Side-chain swaps in a minibinder against an HNH domain-containing protein

The target is an HNH domain-containing protein from Candidatus Bathyarchaeota.

Target sequence: MSQFPEEVVKQAFLRANARCQCEREGHAHSTFTCFKQIIWENRGNSTERSGWEAHYMVSPEEGGKPTVENCEILCWDCYTKKVQSQ

Starting binder sequence: QPIVNFSEAQQDELLRLEREIVEAAKAEGVDLSEDFNGDKPKNPSIARAYYRFREAHREAVAERLALQAAQ

Here is the predicted structure of the unmutated complex.
Amino acid sequence: MSQFPEEVVKQAFLRANARCQCEREGHAHSTFTCFKQIIWENRGNSTERSGWEAHYMVSPEEGGKPTVENCEILCWDCYTKKVQSQ
Amino acid sequence: QPIVNFSEAQQDELLRLEREIVEAAKAEGVDLSEDFNGDKPKNPSIARAYYRFREAHREAVAERLALQAAQ
């Protein structure tokens, strides 16, 4: 399984303004965009509320590349719901 | 779409300012993920650190876009 290079994730995180980018319905957020504050150092930390992950918008199985354009920053709640709903 | 990639110097400054938000939250004893109400932090000290980050972010985006337009 390919991983995003750290430089890609850093760019995506900063372009996301250090906030969750989720615009999906049915999650815990009541706003159109989640905007939950996340913390750089808590990537992959499922036990912190500010935990988050980099998510492939187009999966590698579907030909998605590990690029900034294909890297979505999701708080842990939104990340887990995205995975479950797919 | 116009993709704004920050320079290494811009990344360093933005991450430094992000760290300041985290430190403000620790100093206030506030869970950062619970403090935000929409797009605005409720705690004044956290808000000041957050807006410094936001302003630096806005300036960095504007600088990169101007360089793209100059090509």

All structures and outcomes here are computed rather than measured, with each effect judged by comparing predicted interfaces.

1. After Q11M, the predicted interface is more stable than in the starting design. Binder Gln11, in the first helix, rests against target Lys10 and Leu14; methionine keeps both and also reaches target Gln11. Elsewhere, binder Phe53 gains contact with target Leu14, while binder Ile3 loses target Glu69. A flexible, nonpolar side chain plausibly suits the leucine and the hydrocarbon stems around it. This mutant becomes the parent, the design on which further swaps are made.

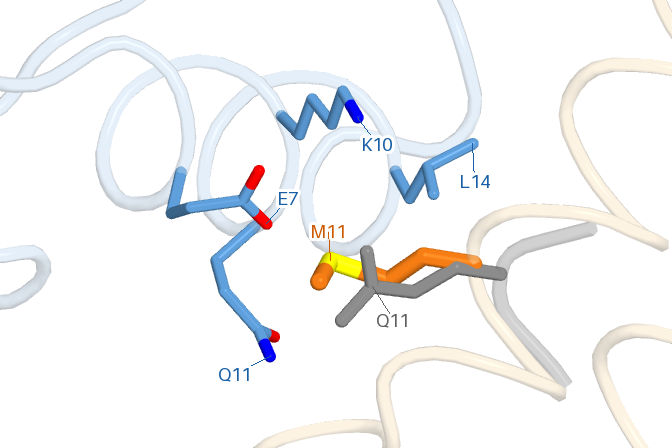
Q11M, with the old side chain in gray, the new one in orange, and target Glu7, Lys10, Gln11 and Leu14 in blue. Throughout, dashed lines are the polar contacts of just the one model drawn; a bond that most other predictions lack is treated as absent in the text.

2. Relative to the parent, M11Q+L15V is predicted to strongly disfavor complex formation. The mutant cannot be placed reliably on the target, so its contacts are unknown. In the parent, binder Leu15 lies against target Lys10, Phe13, Leu14 and Trp40. Since M11Q merely restores the starting residue, suspicion falls on valine, which may be too short for this largely hydrophobic patch.

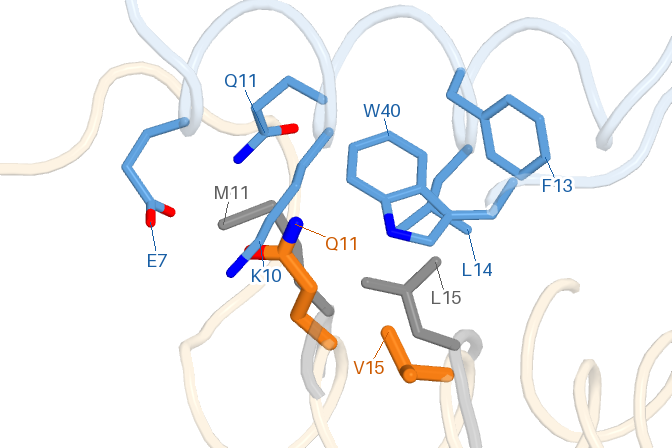
M11Q+L15V laid onto the parent's pose, near target Lys10, Gln11, Phe13, Leu14 and Trp40.

3. With M11E, modelled target engagement is greatly reduced. Binder Met11 covers target Lys10, Gln11 and Leu14, whereas the glutamate mutant has no dependable binding geometry. Despite the nearby lysine, the order at this position is methionine, glutamine, then glutamate, suggesting that burying a charge beside target Leu14 is costly.

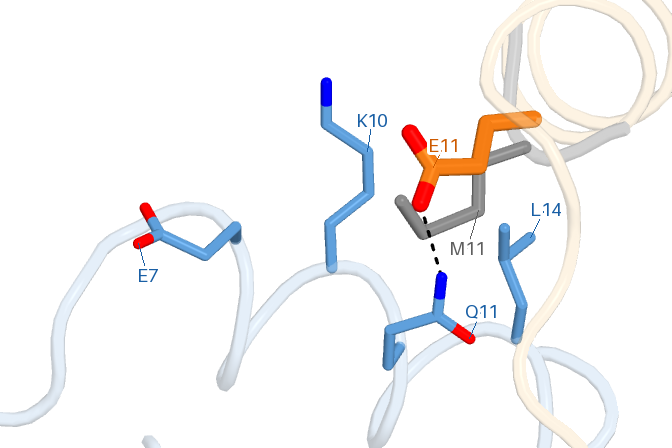
M11E beside target Glu7, Lys10, Gln11 and Leu14.

4. The pair F6Q+F36W is predicted to be sharply affinity-reducing. Both are binder loop positions: Phe6 lies against target Leu14 and Arg15, with a backbone hydrogen bond to target Gln11, and Phe36 meets target Arg19 and Gln37. No trustworthy complex emerges, so we cannot separate the loss of one ring from the enlargement of the other.

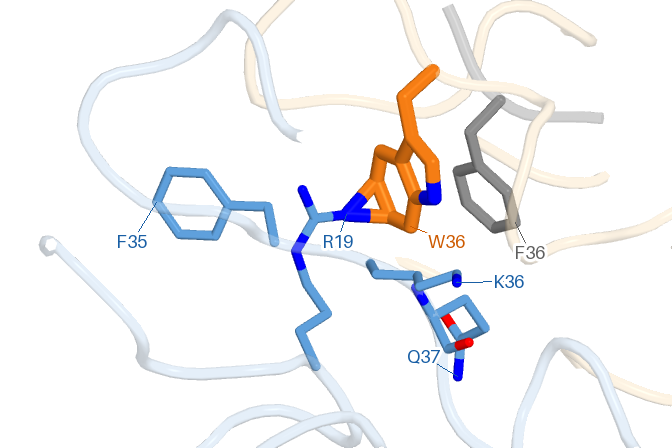
F36W beside target Arg19, Phe35, Lys36 and Gln37.

5. The computed effect of E18Q+F36L is favorable for binding. Binder Glu18, in the first helix, touches target Phe13 and hydrogen-bonds to the backbone of Trp40. Glutamine keeps these, adding contact with target Ile39 and a hydrogen bond to the backbone of Ile38, plausibly because an amide can donate as well as accept. Binder Leu36 retains target Gln37 but gives up Arg19. Binder Phe6 also settles against target Gln11, and binder Phe53 leaves target Asn17. Neither swap can be credited alone, and both pass into the new parent.

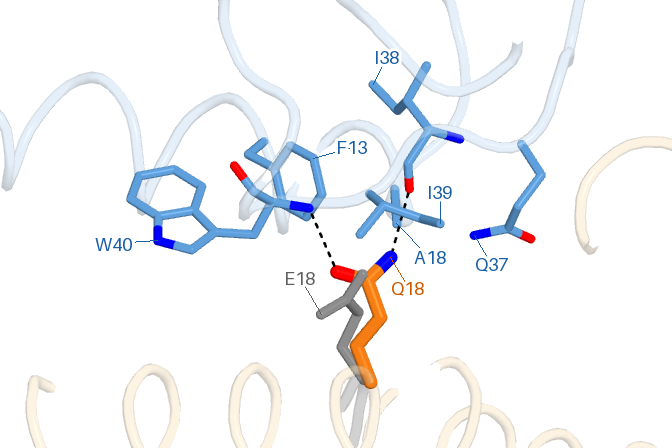
E18Q beside target Phe13, Ile38, Ile39 and Trp40.

6. Carrying N5D, the design is expected to bind about as well as the parent. Binder loop residue Asn5 contacts target Gln11 and hydrogen-bonds to Arg15; aspartate only grazes them, and binder Phe6 loses its packing against target Gln11. Attraction between the new charge and the arginine might offset these losses. The swap is not kept.

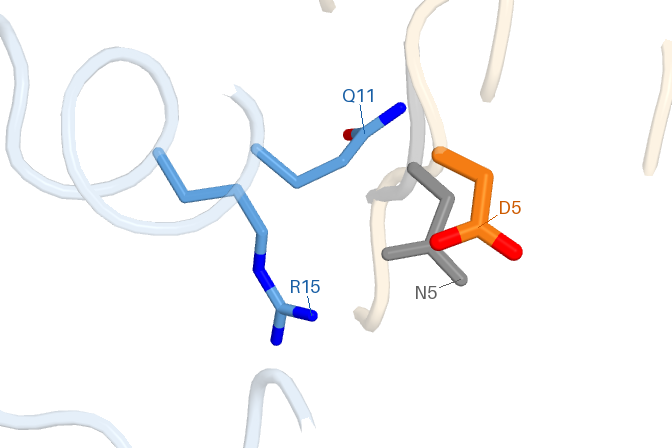
N5D beside target Gln11 and Arg15.

7. The modelled interface after Q18F+H57S is less stable. Binder Phe18 touches target Phe13, Ala18 and Ile39, but cannot make glutamine's hydrogen bonds to the target backbone. In the binder's second helix, His57 bonds to the backbone of target Leu14 and leans on Asn17, while serine scarcely reaches Asn17. Binder Leu15 also loses target Phe13. Both swaps remove hydrogen bonds, so either could be responsible.

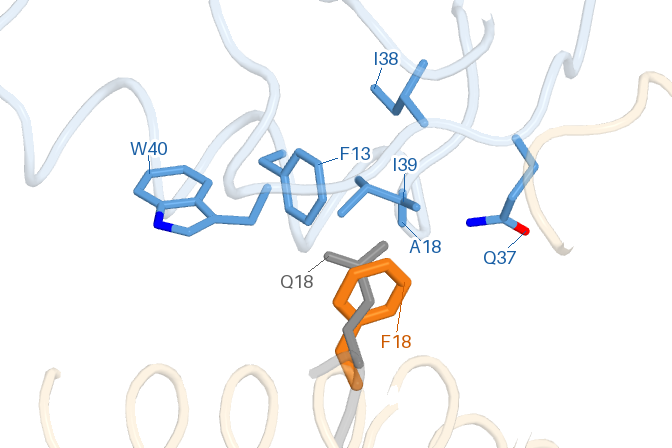
Q18F beside target Phe13, Ala18, Ile38, Ile39 and Trp40.

8. Compared with the parent, F6M+V22I is predicted to disfavor complex formation by a wide margin. Binder Met6 keeps the backbone hydrogen bond to target Gln11 and the contact with Leu14, but lacks the ring's packing against Gln11 and Arg15. Binder position 22, in the first helix, meets target Ile39 with either side chain, and binder Ile3 regains target Glu69. The contacts point toward the missing ring, although the pairing prevents a firm assignment.

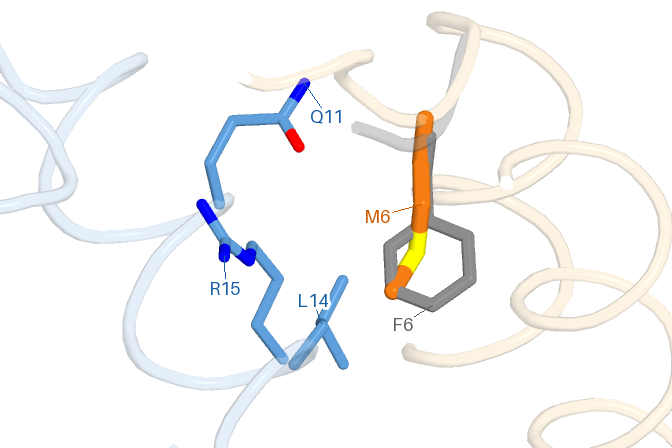
F6M beside target Gln11, Leu14 and Arg15.

9. With V4W, computed target engagement is comparable to the parent's. Binder Val4, in the opening loop, only brushes target Gln11 and Arg15. Tryptophan lies against that arginine, but binder Phe6 loses its packing on target Gln11. Gain and loss may cancel, and valine stays.

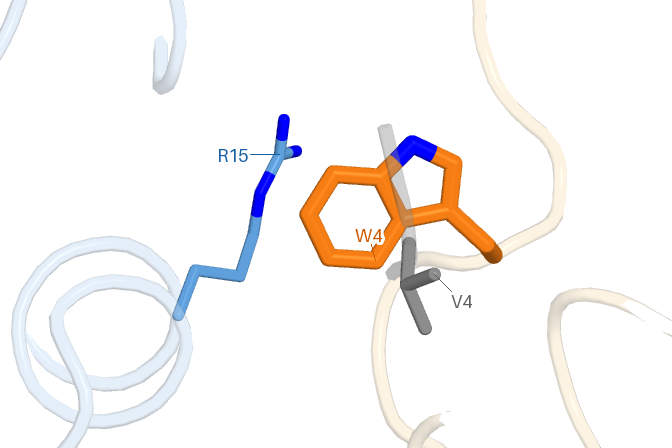
V4W beside target Arg15.

10. The swap E8A is predicted to be affinity-neutral. Binder Glu8, early in the first helix, makes only marginal contact with target Glu7, and alanine has no lasting partner. There seems to be little to lose here in this parent, which remains unchanged.

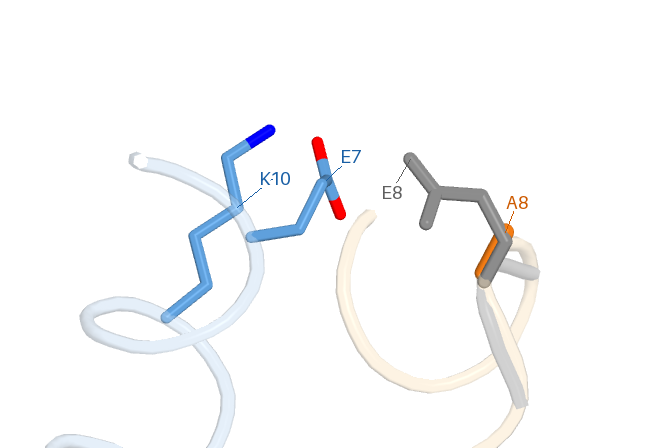
E8A near target Glu7 and Lys10.

11. The modelled effect of L15F is unfavorable for binding. Phenylalanine meets the same target residues as leucine: Lys10, Phe13, Leu14 and Trp40. However, binder Asn5 loses its hydrogen bond to target Arg15, and binder Phe6 its packing against target Gln11. The bulkier ring may shift the helix enough to disturb the preceding loop.

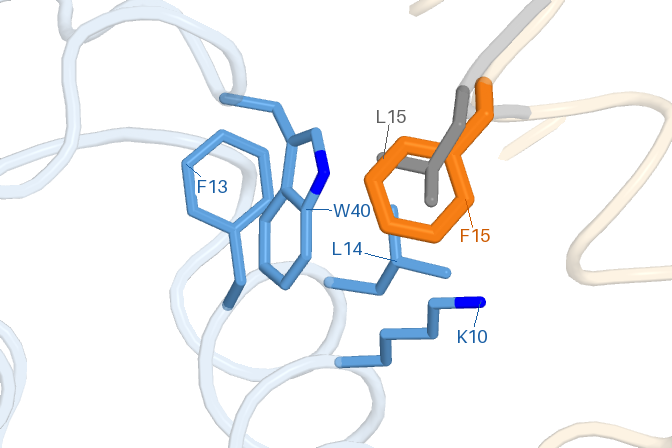
L15F beside target Lys10, Phe13, Leu14 and Trp40.

12. Carrying D12N, the design is expected to bind much as the parent does. Aspartate and asparagine at this first-helix position both just skim target Lys10, so the negative charge apparently contributes little. The parent keeps Asp12.

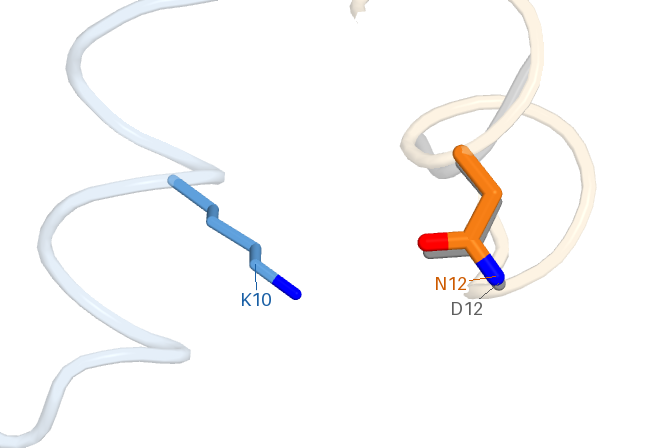
D12N near target Lys10.

13. After I3N, the predicted interface is more stable. Binder Ile3, in the opening loop, hardly reaches target Arg15, whereas asparagine forms a hydrogen bond with it. A small polar group is plausibly a better partner for the arginine than a loosely placed hydrocarbon. This mutant becomes the parent.

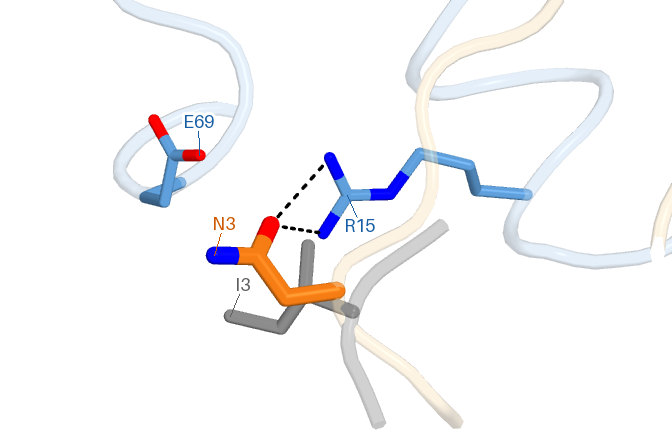
I3N near target Arg15 and Glu69.

14. Relative to this parent, V4P+S33K is computed to disfavor complex formation. The backbone of binder Val4 now hydrogen-bonds to target Arg15, and proline loses that bond, perhaps by constraining the loop. In the loop between the helices, binder Ser33 touches target Arg49, while lysine instead brings its positive charge near target Lys36. The lost contacts, the repulsion or both may account for the result.

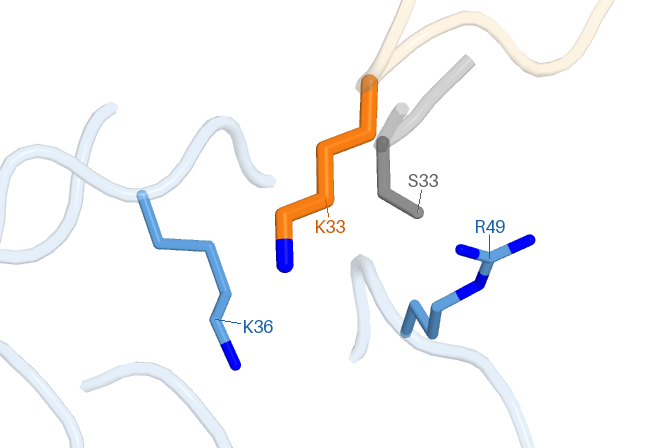
S33K near target Lys36 and Arg49.

15. With H57N, predicted target engagement is reduced. Binder His57 hydrogen-bonds to the backbone of target Leu14 and rests on Asn17; asparagine makes only glancing contact with either. Like serine earlier, it can form hydrogen bonds but seems too short to make this one. Here the single swap isolates the value of the histidine.

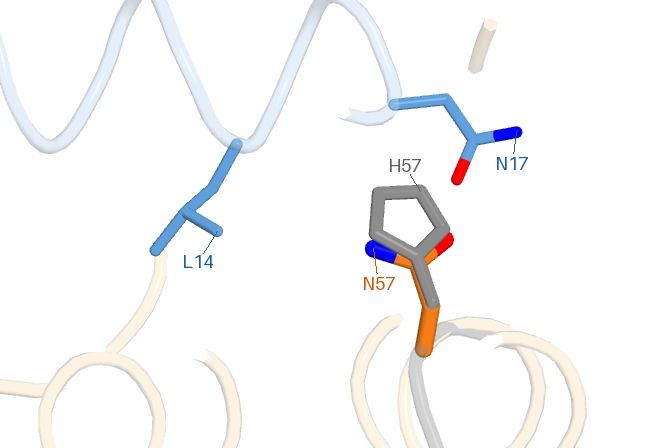
H57N beside target Leu14 and Asn17.

16. The swap A27S is modelled as affinity-neutral. Neither alanine nor serine at this first-helix position makes sustained contact with the target, which fits the lack of effect. It is not carried forward.

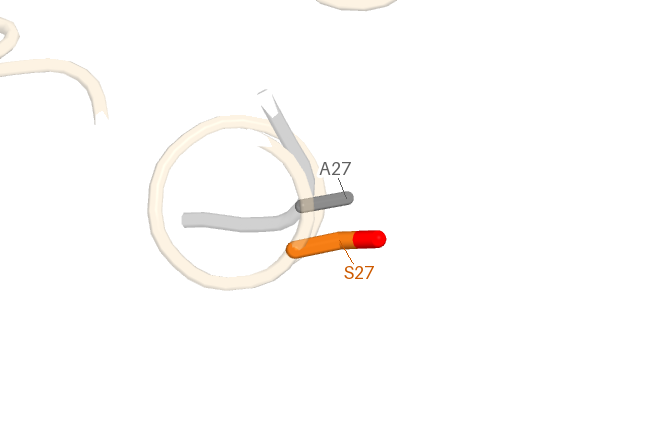
A27S, with no target residue close enough to be drawn.

17. The predicted effect of F6G+R19Y is highly unfavorable for binding. Glycine loses binder Phe6's hold on target Gln11, Leu14 and Arg15, and tyrosine replaces binder Arg19's salt bridge to target Glu41 with a faint contact. Binder Asn5 trades its previous contacts for a bond to the backbone of target Gln11, and binder Gln18 loses its bond to target Trp40 while meeting Ala18. A new salt bridge from binder Asp12 to target Lys10 does not compensate. Each swap's share is unresolved, and the parent stands.

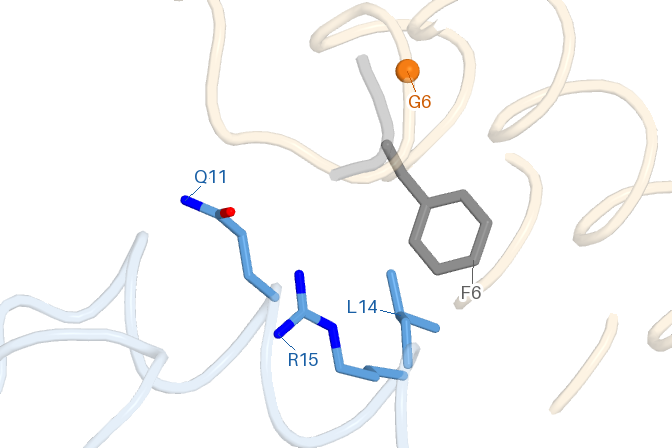
F6G beside target Gln11, Leu14 and Arg15.

The best design overall carries I3N+Q11M+E18Q+F36L. Its interface is modelled with confidence, and it is predicted to bind far better than the starting design.

Final binder sequence: QPNVNFSEAQMDELLRLQREIVEAAKAEGVDLSEDLNGDKPKNPSIARAYYRFREAHREAVAERLALQAAQ

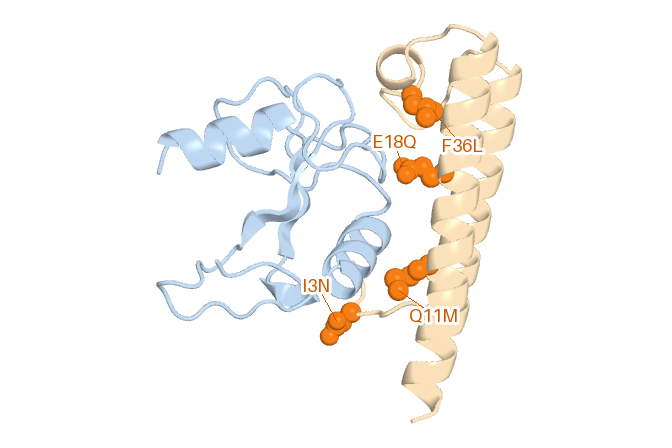
The final complex, with the target in pale blue, the binder in pale orange and the side chains that differ from the start as orange spheres.

The predictions favor a well-fitted nonpolar center against target Lys10, Phe13, Leu14 and Trp40, supplied by binder Phe6, Met11, Leu14 and Leu15. Position 11 does best with methionine and position 15 with leucine. Every mutant lacking binder Phe6 fares far worse, although each carries a second swap.

Around this center, they favor polar side chains that reach their partners: binder Asn3 to target Arg15, binder His57 to the backbone of target Leu14, and binder Gln18, introduced together with Leu36, to the backbone of target Ile38 and Trp40. The final model also pairs binder Glu8, Arg19, Glu34 and Asp39 with target Lys10, Glu41, Arg49 and Arg19, respectively, though none of these salt bridges is shown to be essential. Binder positions 8, 12 and 27 tolerate the swaps tried.

The predictions argue against a negative charge at binder position 11, a bulky ring at 15 and a shorter side chain at 57. More tentatively, since the evidence comes from paired swaps, they also discourage proline at 4, loss of the ring at 6, valine at 15, a nonpolar residue at 18 and a positive charge at 33.